Engineer: The binder covers a patch of strands, with neighbouring helix and loop residues, on ribosomal-protein-alanine acetyltransferase from Methanosarcinaceae. It is a nanobody, numbered sequentially along its chain.

The target sequence is: MIRKAKFSDLKEILEIERMSFPNPWPEGIFYSFTGHPGFVVYQTEKNITGYLIIFVVNSYAHLANIAVHPHHRRQGIGSVLIRWSIEYAARRGLKAIFLEVRENSTQVQEFYRRYGFSVRGRIRNYYPDDNALVMERKVNNK

The starting binder is: QVQLVESGGGLVQVGGSLRLSCVVSGSTFSNFLMGWYRQAPGKRREMVADIIFDVITNYAGSVKGRFTISRDNAKKTSYLQMNNVKPEDTGVYYCRLETYGDYWGQGTQVTVSS

Structure prediction before any mutation:
Amino acid sequence: MIRKAKFSDLKEILEIERMSFPNPWPEGIFYSFTGHPGFVVYQTEKNITGYLIIFVVNSYAHLANIAVHPHHRRQGIGSVLIRWSIEYAARRGLKAIFLEVRENSTQVQEFYRRYGFSVRGRIRNYYPDDNALVMERKVNNK
Amino acid sequence: QVQLVESGGGLVQVGGSLRLSCVVSGSTFSNFLMGWYRQAPGKRREMVADIIFDVITNYAGSVKGRFTISRDNAKKTSYLQMNNVKPEDTGVYYCRLETYGDYWGQGTQVTVSS
């Protein structure tokens, strides 16, 4: 079940963030996004098992963060989240969704490709120990 | 705490070239879209060029083919290469960072002399 994130979710969100990324976002950033319509969680019964942050910049969407709890992967949660982000951009009439992904994370890249993202560029040394690929999905407003 | 500092402005002859730089400093987690805007005296500030990461560029029609935007994401720096400049390119050039916040530099003067 997808819903807007609230302050009571942040402890669980931060736990997932730390387990999912070698360079987790600072806690204060999550607090600053709380209440934003592009900050949502996936709730399974009483637990937060995934989240994303997407925001509008000009006529584009930036999918800035997305994660699924490691113990709940391969249950379609990531698919629900990415589809929600696509609908979010379409309802707002945006032209495209952009994201960055580690060059060495080929499974994550293949996940995004299945949802219509394609590589548009590469940023050298974007992460301390890796490059980033910039991926784009064009958004159809039909 | 986020600061944008432009440099490289100055006097340039018609048909000449000039390269502007903009360095972003301070605490940001994302530098998604950087841009250059300009304002001539008595006119509205207008978009010149923008770039998403270092991948997708957009240009105002008046500068297409003459100006090139680029960026070095590791250095958090945006560049505007201005070639074949015209008198109408005279103005104050501002760097802009668009992410979860909207930030502007102080501006750098470009003056095209005949």
């Amino acid at each position: 079940m997808i819903r807007k994130a609230k302050f009571s979710d942040l402890k669980e969100i931060l736990e997932i963030e730390r387990m999912s990324f070698p360079n987790p976002w600072p806690e204060g950033i999550f607090y600053s996004f709380t209440g934003h319509p592009g900050f949502v969680v996936y709730q399974t019964e009483k637990n937060i098992t995934g989240y994303l942050i997407i925001f509008v910049v000009n006529s584009y969407a930036h999918l800035a963060n997305i994660a699924v709890h490691p113990h709940h992967r391969r249950q379609g949660i990531g698919s629900v989240l990415i589809r929600w982000s696509i609908e979010y951009a379409a309802r707002r009439g945006l032209k495209a969704i952009f994201l960055e992904v580690r060059e060495n994370s080929t499974q994550v890249q293949e996940f995004y490709r299945r949802y219509g993202f394609s590589v548009r560029g590469r940023i050298r040394n974007y992460y301390p120990d890796d490059n980033a690929l910039v991926m784009e999905r064009k958004v159809n407003n039909k | 705490q986020v600061q944008l500092v432009e440099s490289g402005g100055g006097l340039v002859q018609v048909g000449g070239s000039l390269r502007l730089s903009c360095v972003v400093s301070g605490s940001t987690f994302s530098n998604f879209l950087m841009g250059w805007y300009r304002q001539a005296p008595g006119k509205r500030r207008e978009m010149v060029a923008d770039i998403i990461f270092d991948v997708i560029t957009n240009y105002a029609g008046s500068v297409k083919g003459r100006f090139t935007i680029s960026r070095d994401n590791a250095k958090k720096t945006s560049y505007l290469q201005m070639n074949n400049v015209k008198p109408e390119d005279t103005g104050v050039y501002y760097c802009r960072l668009e992410t979860y916040g909207d930030y502007w530099g102080q501006g750098t003067q470009v003056t095209v002399s005949s």

How do they meet?

Analyst: In CDR1, Phe29 lies against target Trp25 and Ile29, and Phe32 against target Val57, His62 and Phe98. CDR2 rests on the strands, while Tyr100 in CDR3 meets the target's helical Ile29 and Phe33. None of these binders has been made or tested, so structures and binding effects alike are predictions. Each mutant is compared with the parent sequence, the best design so far.

Engineer: Is a mutant with Val55 to Tyr and Tyr100 to Trp likely to gain or lose affinity?

Analyst: It is predicted to lose a great deal. In the parent sequence, Val55 in CDR2 touches target Gly121 and Val134, and Tyr100 lies on the helix. The mutant has no reliable placement. Either larger ring might crowd its site, but their effects can't be separated.

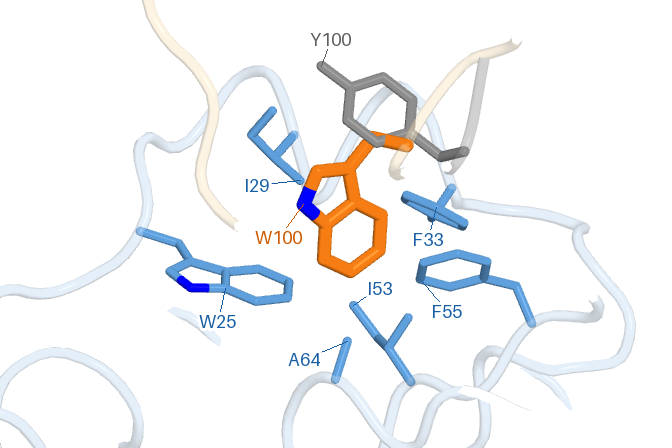
Tyr100 to Trp near target Ile29 and Phe33, with the old side chain gray, the new one orange and target residues blue. Here and below, any dashes link polar atoms that lie close in one sampled model; the text follows the consensus of the predictions, so the two can differ.

Engineer: What happens when the binder carries Phe32 to Leu?

Analyst: Predicted binding stays about level, and Phe32 is retained. Leucine keeps target Val57 and His62 but loses Phe98, suggesting that a nonaromatic hydrophobe can serve here.

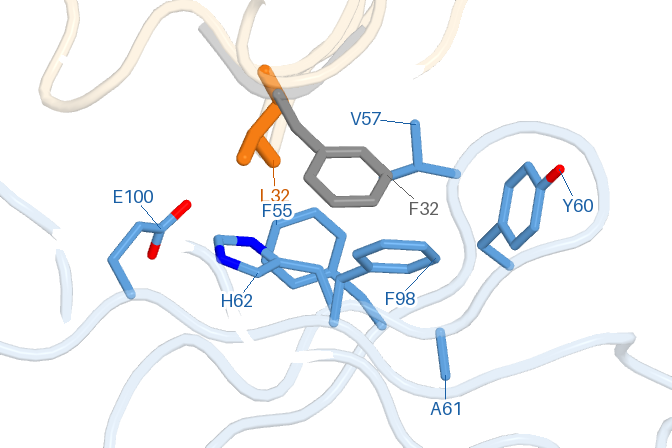
Phe32 to Leu beside target Val57, His62 and Phe98.

Engineer: Tell me whether Phe53 to Ala with Val55 to Ile loses or gains affinity.

Analyst: It is expected to lose heavily. Phe53 in CDR2 spans target Glu100, Ile123 and Val134, with Val55 alongside, and the mutant finds no dependable binding position. Alanine may leave a gap, or isoleucine may fit poorly.

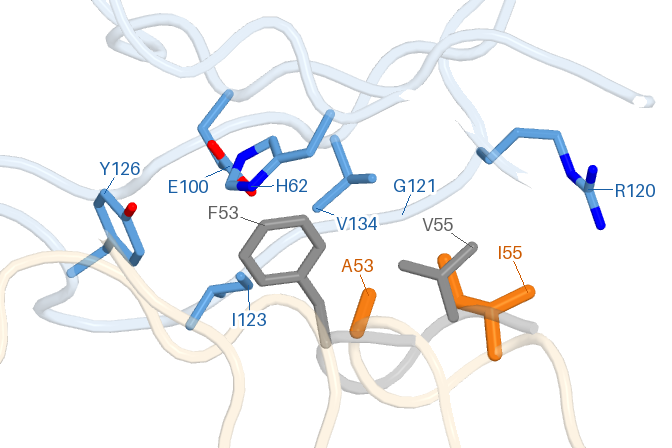
Phe53 to Ala and Val55 to Ile near target Glu100, Gly121, Ile123 and Val134.

Engineer: Would you keep or drop Phe53 to Leu with Asn58 to Asp?

Analyst: Either way; modelled binding hardly shifts, so the parent sequence stands. Leu53 reaches the same target residues as the ring, so it seems large enough. Binder Asn58, also in CDR2, only grazes target Tyr60, and aspartate makes no lasting contact.

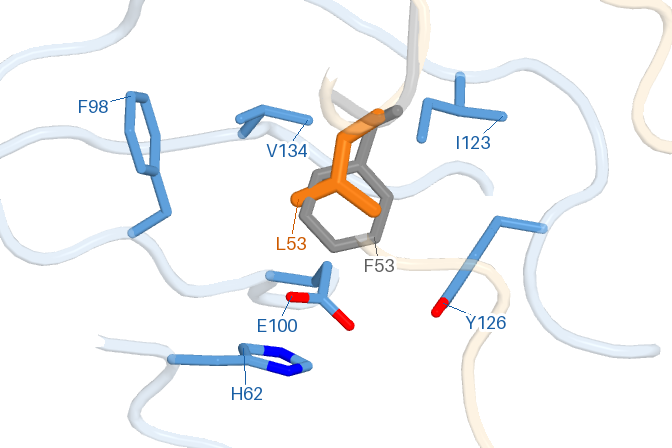
Phe53 to Leu beside target Glu100, Ile123 and Val134.

Engineer: What's the effect of Tyr100 to Asn?

Analyst: Negative, and strongly so in the prediction. Tyrosine covers target Ile29 and Phe33, whereas the mutant can't be placed with confidence. A short polar amide is probably a poor partner for those greasy side chains.

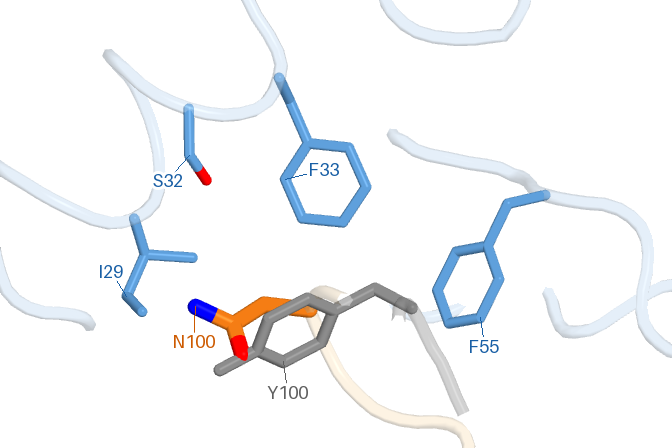
Tyr100 to Asn near target Ile29 and Phe33.

Engineer: Assess Phe32 to Ile together with Thr99 to Pro.

Analyst: A large affinity loss is predicted. Phe32 sits on the strands and Thr99 in CDR3 brushes target Phe55, but no convincing complex emerges once both change. Isoleucine's branching near the backbone may fit worse than leucine's shape, or proline may distort CDR3.

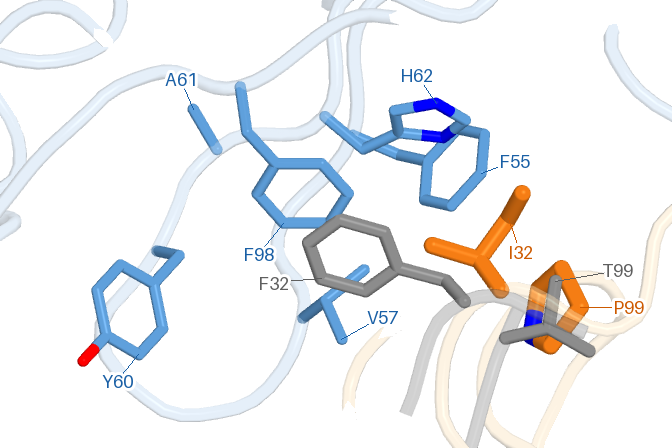
Phe32 to Ile and Thr99 to Pro near target Phe55, Val57 and His62.

Engineer: How does binding respond to Ser27 to Tyr?

Analyst: It is predicted to improve, and this mutant becomes the parent sequence. Serine at this CDR1 position has no stable partner, while tyrosine reaches Pro26 in a target loop. Aromatic rings stack well on proline, which may explain the gain. Binder Phe29 also picks up target Phe55, while binder Val55 loses target Gly121.

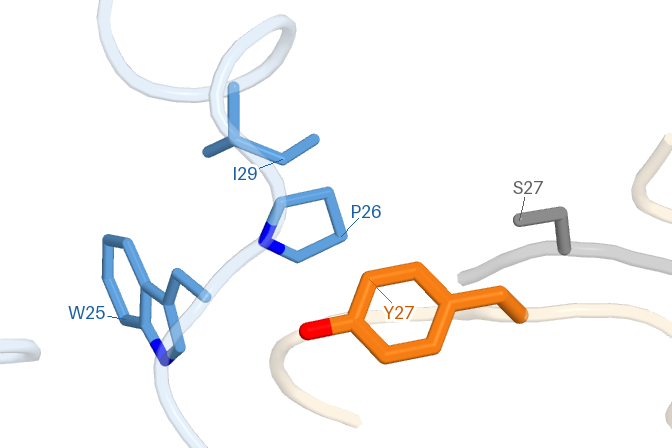
Ser27 to Tyr beside target Trp25, Pro26 and Ile29.

Engineer: Does Ser30 to Val with Phe32 to Asp lose or gain affinity?

Analyst: Computed affinity falls sharply, and the mutant's position is uncertain. Valine cannot reproduce the side-chain hydrogen bonding of Ser30, which bonds to target His62 from CDR1. Aspartate brings charge where Phe32 meets target Val57, Tyr60, His62 and Phe98. Either could be costly.

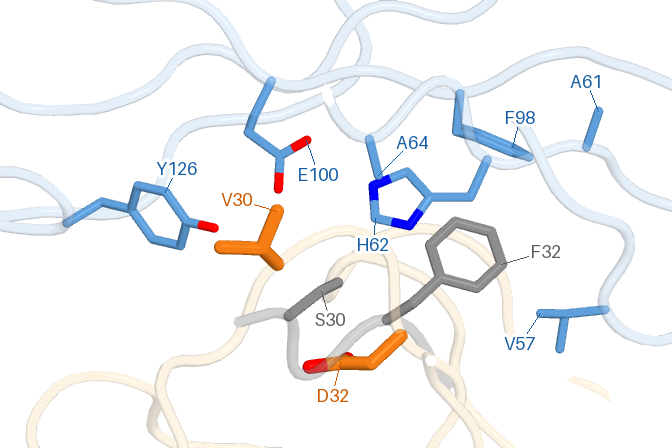
Ser30 to Val and Phe32 to Asp, laid onto the parent's pose, near target Val57, His62 and Phe98.

Engineer: Is Phe29 to Leu with Glu98 to Trp one to keep or drop?

Analyst: Either would do; predicted binding holds, and neither is carried forward. Leu29 keeps target Trp25 but gives up Ile29, Phe33 and Phe55. In CDR3, Trp98 adds target Phe55 to glutamate's contact with Val57. Hydrogen bonds appear from binder Ser30 to target Glu100, and from binder Asp50 and Arg96 to target Asn58. Gains and losses may cancel.

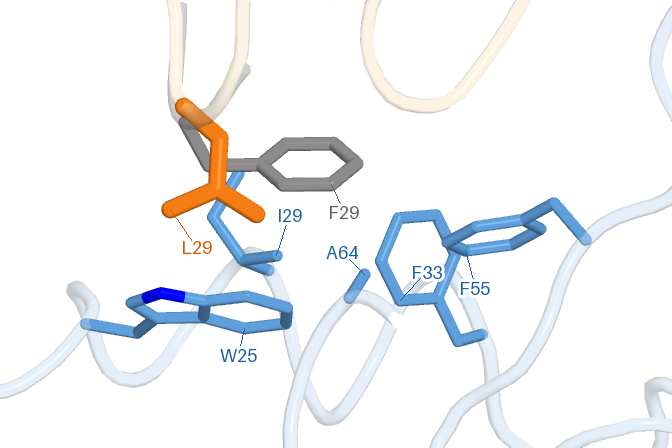
Phe29 to Leu near target Trp25, Ile29, Phe33 and Phe55.

Engineer: Briefly, what's the effect of Ile56 to Leu with Glu98 to Ser?

Analyst: Positive, as modelled, and both enter the parent sequence. Leu56 in CDR2 keeps target Phe98 and adds Tyr60, while Ser98 nearly lets go of target Val57. Binder Asp50 gains a hydrogen bond to target Asn58. Leucine may suit those aromatic rings better, though neither mutation can take sole credit.

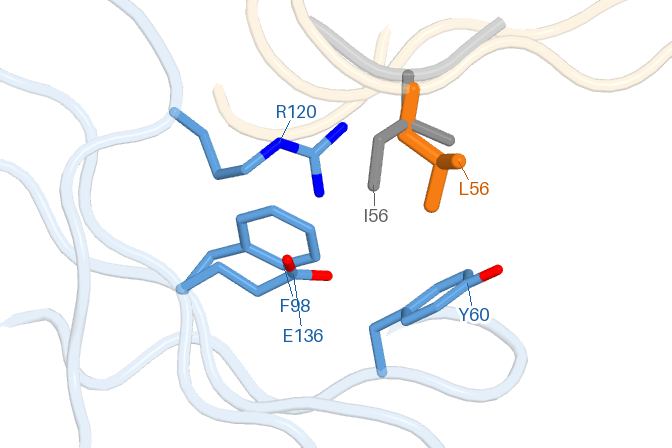
Ile56 to Leu beside target Tyr60 and Phe98.

Engineer: Is Tyr100 to Met likely to gain or lose affinity?

Analyst: Likely neither; affinity is expected to hold, and tyrosine stays. Tyr100 now touches target Phe33 and His36, whereas methionine touches Phe33 and Phe55. Binder Ser30 also gains a hydrogen bond to target Glu100. Unlike asparagine, methionine plausibly preserves the hydrophobic cover.

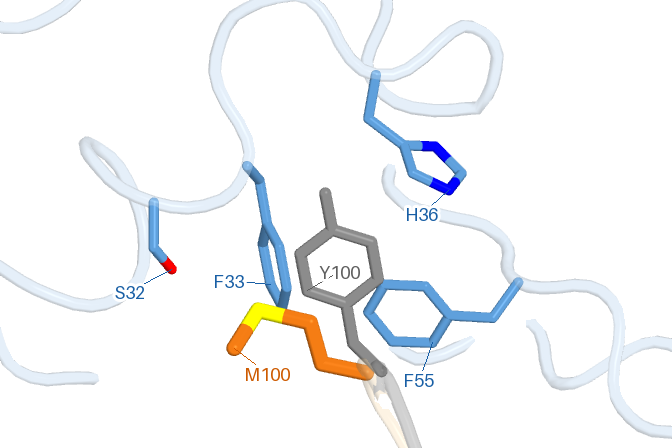
Tyr100 to Met near target Phe33, His36 and Phe55.

Engineer: What happens with Phe29 to Ile?

Analyst: Modelled binding stays level, leaving the parent sequence unchanged. Isoleucine retains target Trp25 and Ile29 but loses Phe33 and Phe55. Binder Tyr100 picks up target Ile29 and Phe55, perhaps compensating.

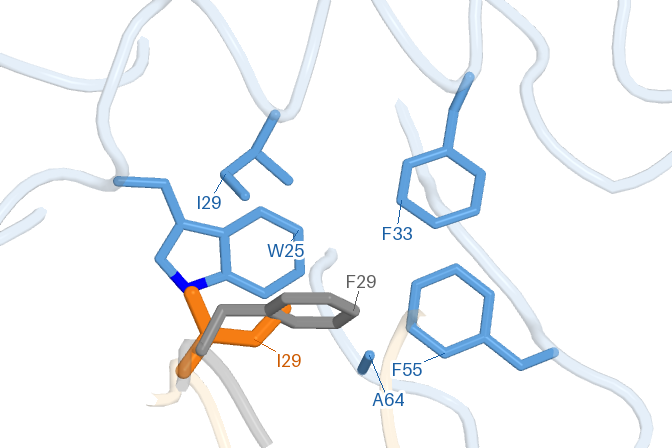
Phe29 to Ile beside target Trp25, Ile29 and Phe33.

Engineer: Tell me which way affinity goes with Ser30 to Met and Asp50 to Glu.

Analyst: It is predicted to fall. Met30 trades serine's hydrogen bond to target His62 for packing against Trp25, Phe55, His62 and Ala64. Glu50 in CDR2 still bonds to target Asn58, and other binder residues gain contacts, so the contacts don't readily explain the loss. Burying a polar site without its partner is one possibility.

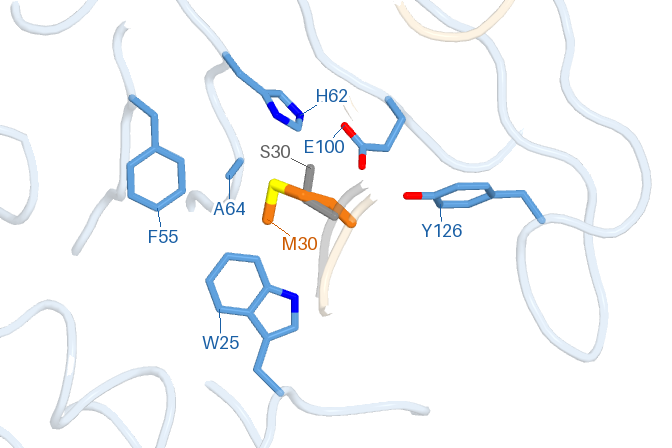
Ser30 to Met among target Trp25, Phe55, His62 and Ala64.

Engineer: Would you keep or drop Phe53 to Ala on its own?

Analyst: Drop it; predicted binding suffers. Alanine touches target Val134 but no longer reaches Glu100 or Ile123. Leucine reaches them all, so side-chain length seems to matter more than aromaticity.

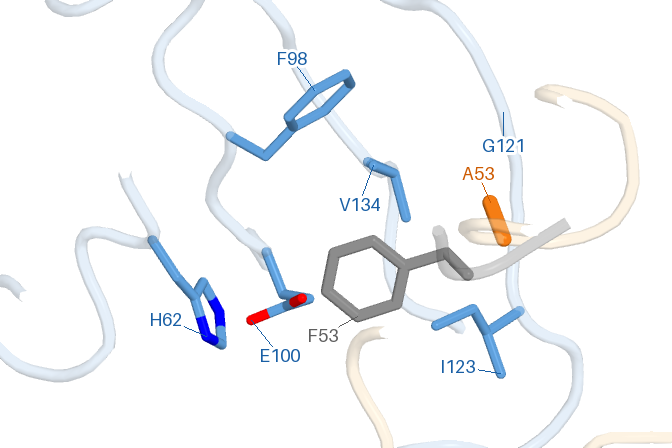
Phe53 to Ala near target Glu100, Ile123 and Val134.

Engineer: What's the effect of Phe29 to Pro with Phe53 to Leu?

Analyst: Positive, by prediction, so both join the parent sequence. Pro29 keeps only target Trp25, and Leu53 preserves the ring's contacts. Elsewhere, binder Asp54, Val55 and Tyr100 gain target Ile123, Gly121 and Phe55, respectively. Proline might stiffen CDR1 in a useful shape, but no mutant isolates it.

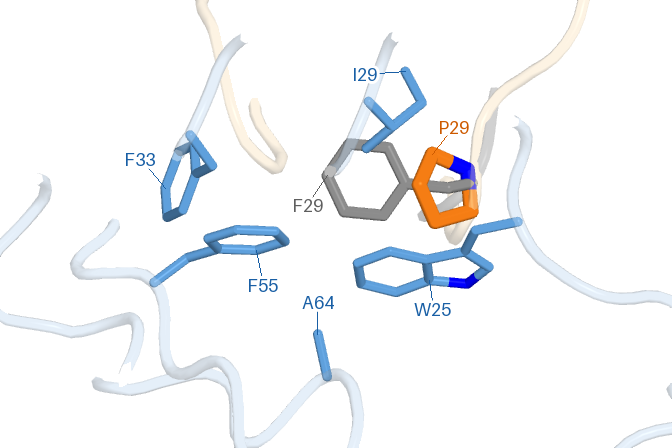
Phe29 to Pro near target Trp25, Ile29 and Phe55.

Engineer: Assess the mutant with Phe32 to Gln and Asp54 to Asn.

Analyst: It is expected to lose much of its affinity. Gln32 makes no persistent contact where phenylalanine covers target Val57, His62 and Phe98. Asn54 in CDR2 still touches target Ile123. Binder Ile52 gains target Val57, but Val55 loses its backbone hydrogen bond to target Arg120. Lost hydrophobic packing is a plausible cause, though Asn54 may contribute.

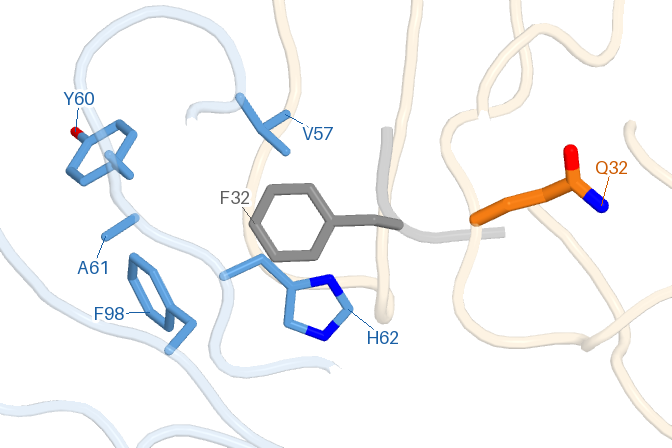
Phe32 to Gln beside target Val57, His62 and Phe98.

Engineer: Which design is best overall?

Analyst: The one carrying Ser27 to Tyr, Phe29 to Pro, Phe53 to Leu, Ile56 to Leu and Glu98 to Ser. It is predicted to bind far better than the start, with a confidently modelled interface.

Its sequence is: QVQLVESGGGLVQVGGSLRLSCVVSGYTPSNFLMGWYRQAPGKRREMVADIILDVLTNYAGSVKGRFTISRDNAKKTSYLQMNNVKPEDTGVYYCRLSTYGDYWGQGTQVTVSS

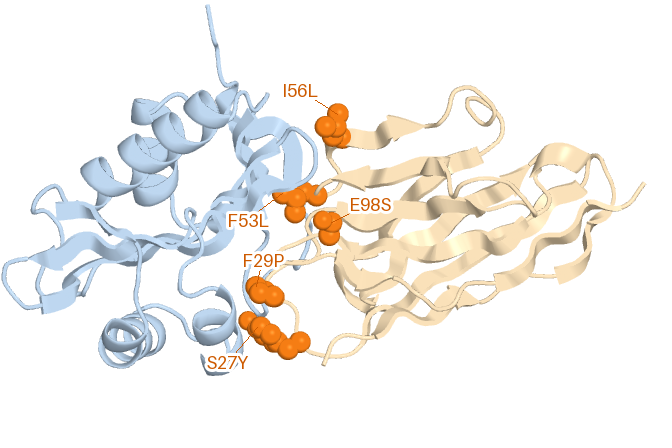
The final complex, with the target pale blue, the binder pale orange and side chains that differ from the start as orange spheres.

Engineer: What does this target want from a binder?

Analyst: The predictions favor hydrophobic side chains with enough reach at binder positions 32, 53 and 100. That means Phe or Leu at 32 against target Val57 and His62, Leu or Phe at 53 against target Ile123 and Val134, and Tyr or Met at 100 against target Phe33.

Around these, they favor Tyr27 on target Pro26 and a hydrogen-bonding Ser30. Leu56 and Pro29 also appear suitable, though each arrives with another mutation, and position 29 accepts several nonpolar shapes that keep target Trp25.

They disfavor Ala at 53 and Asn at 100. Less certainly, since the evidence comes from paired mutations, they argue against polar or charged residues at 32, hydrophobic ones at 30, and anything bulkier than valine at 55.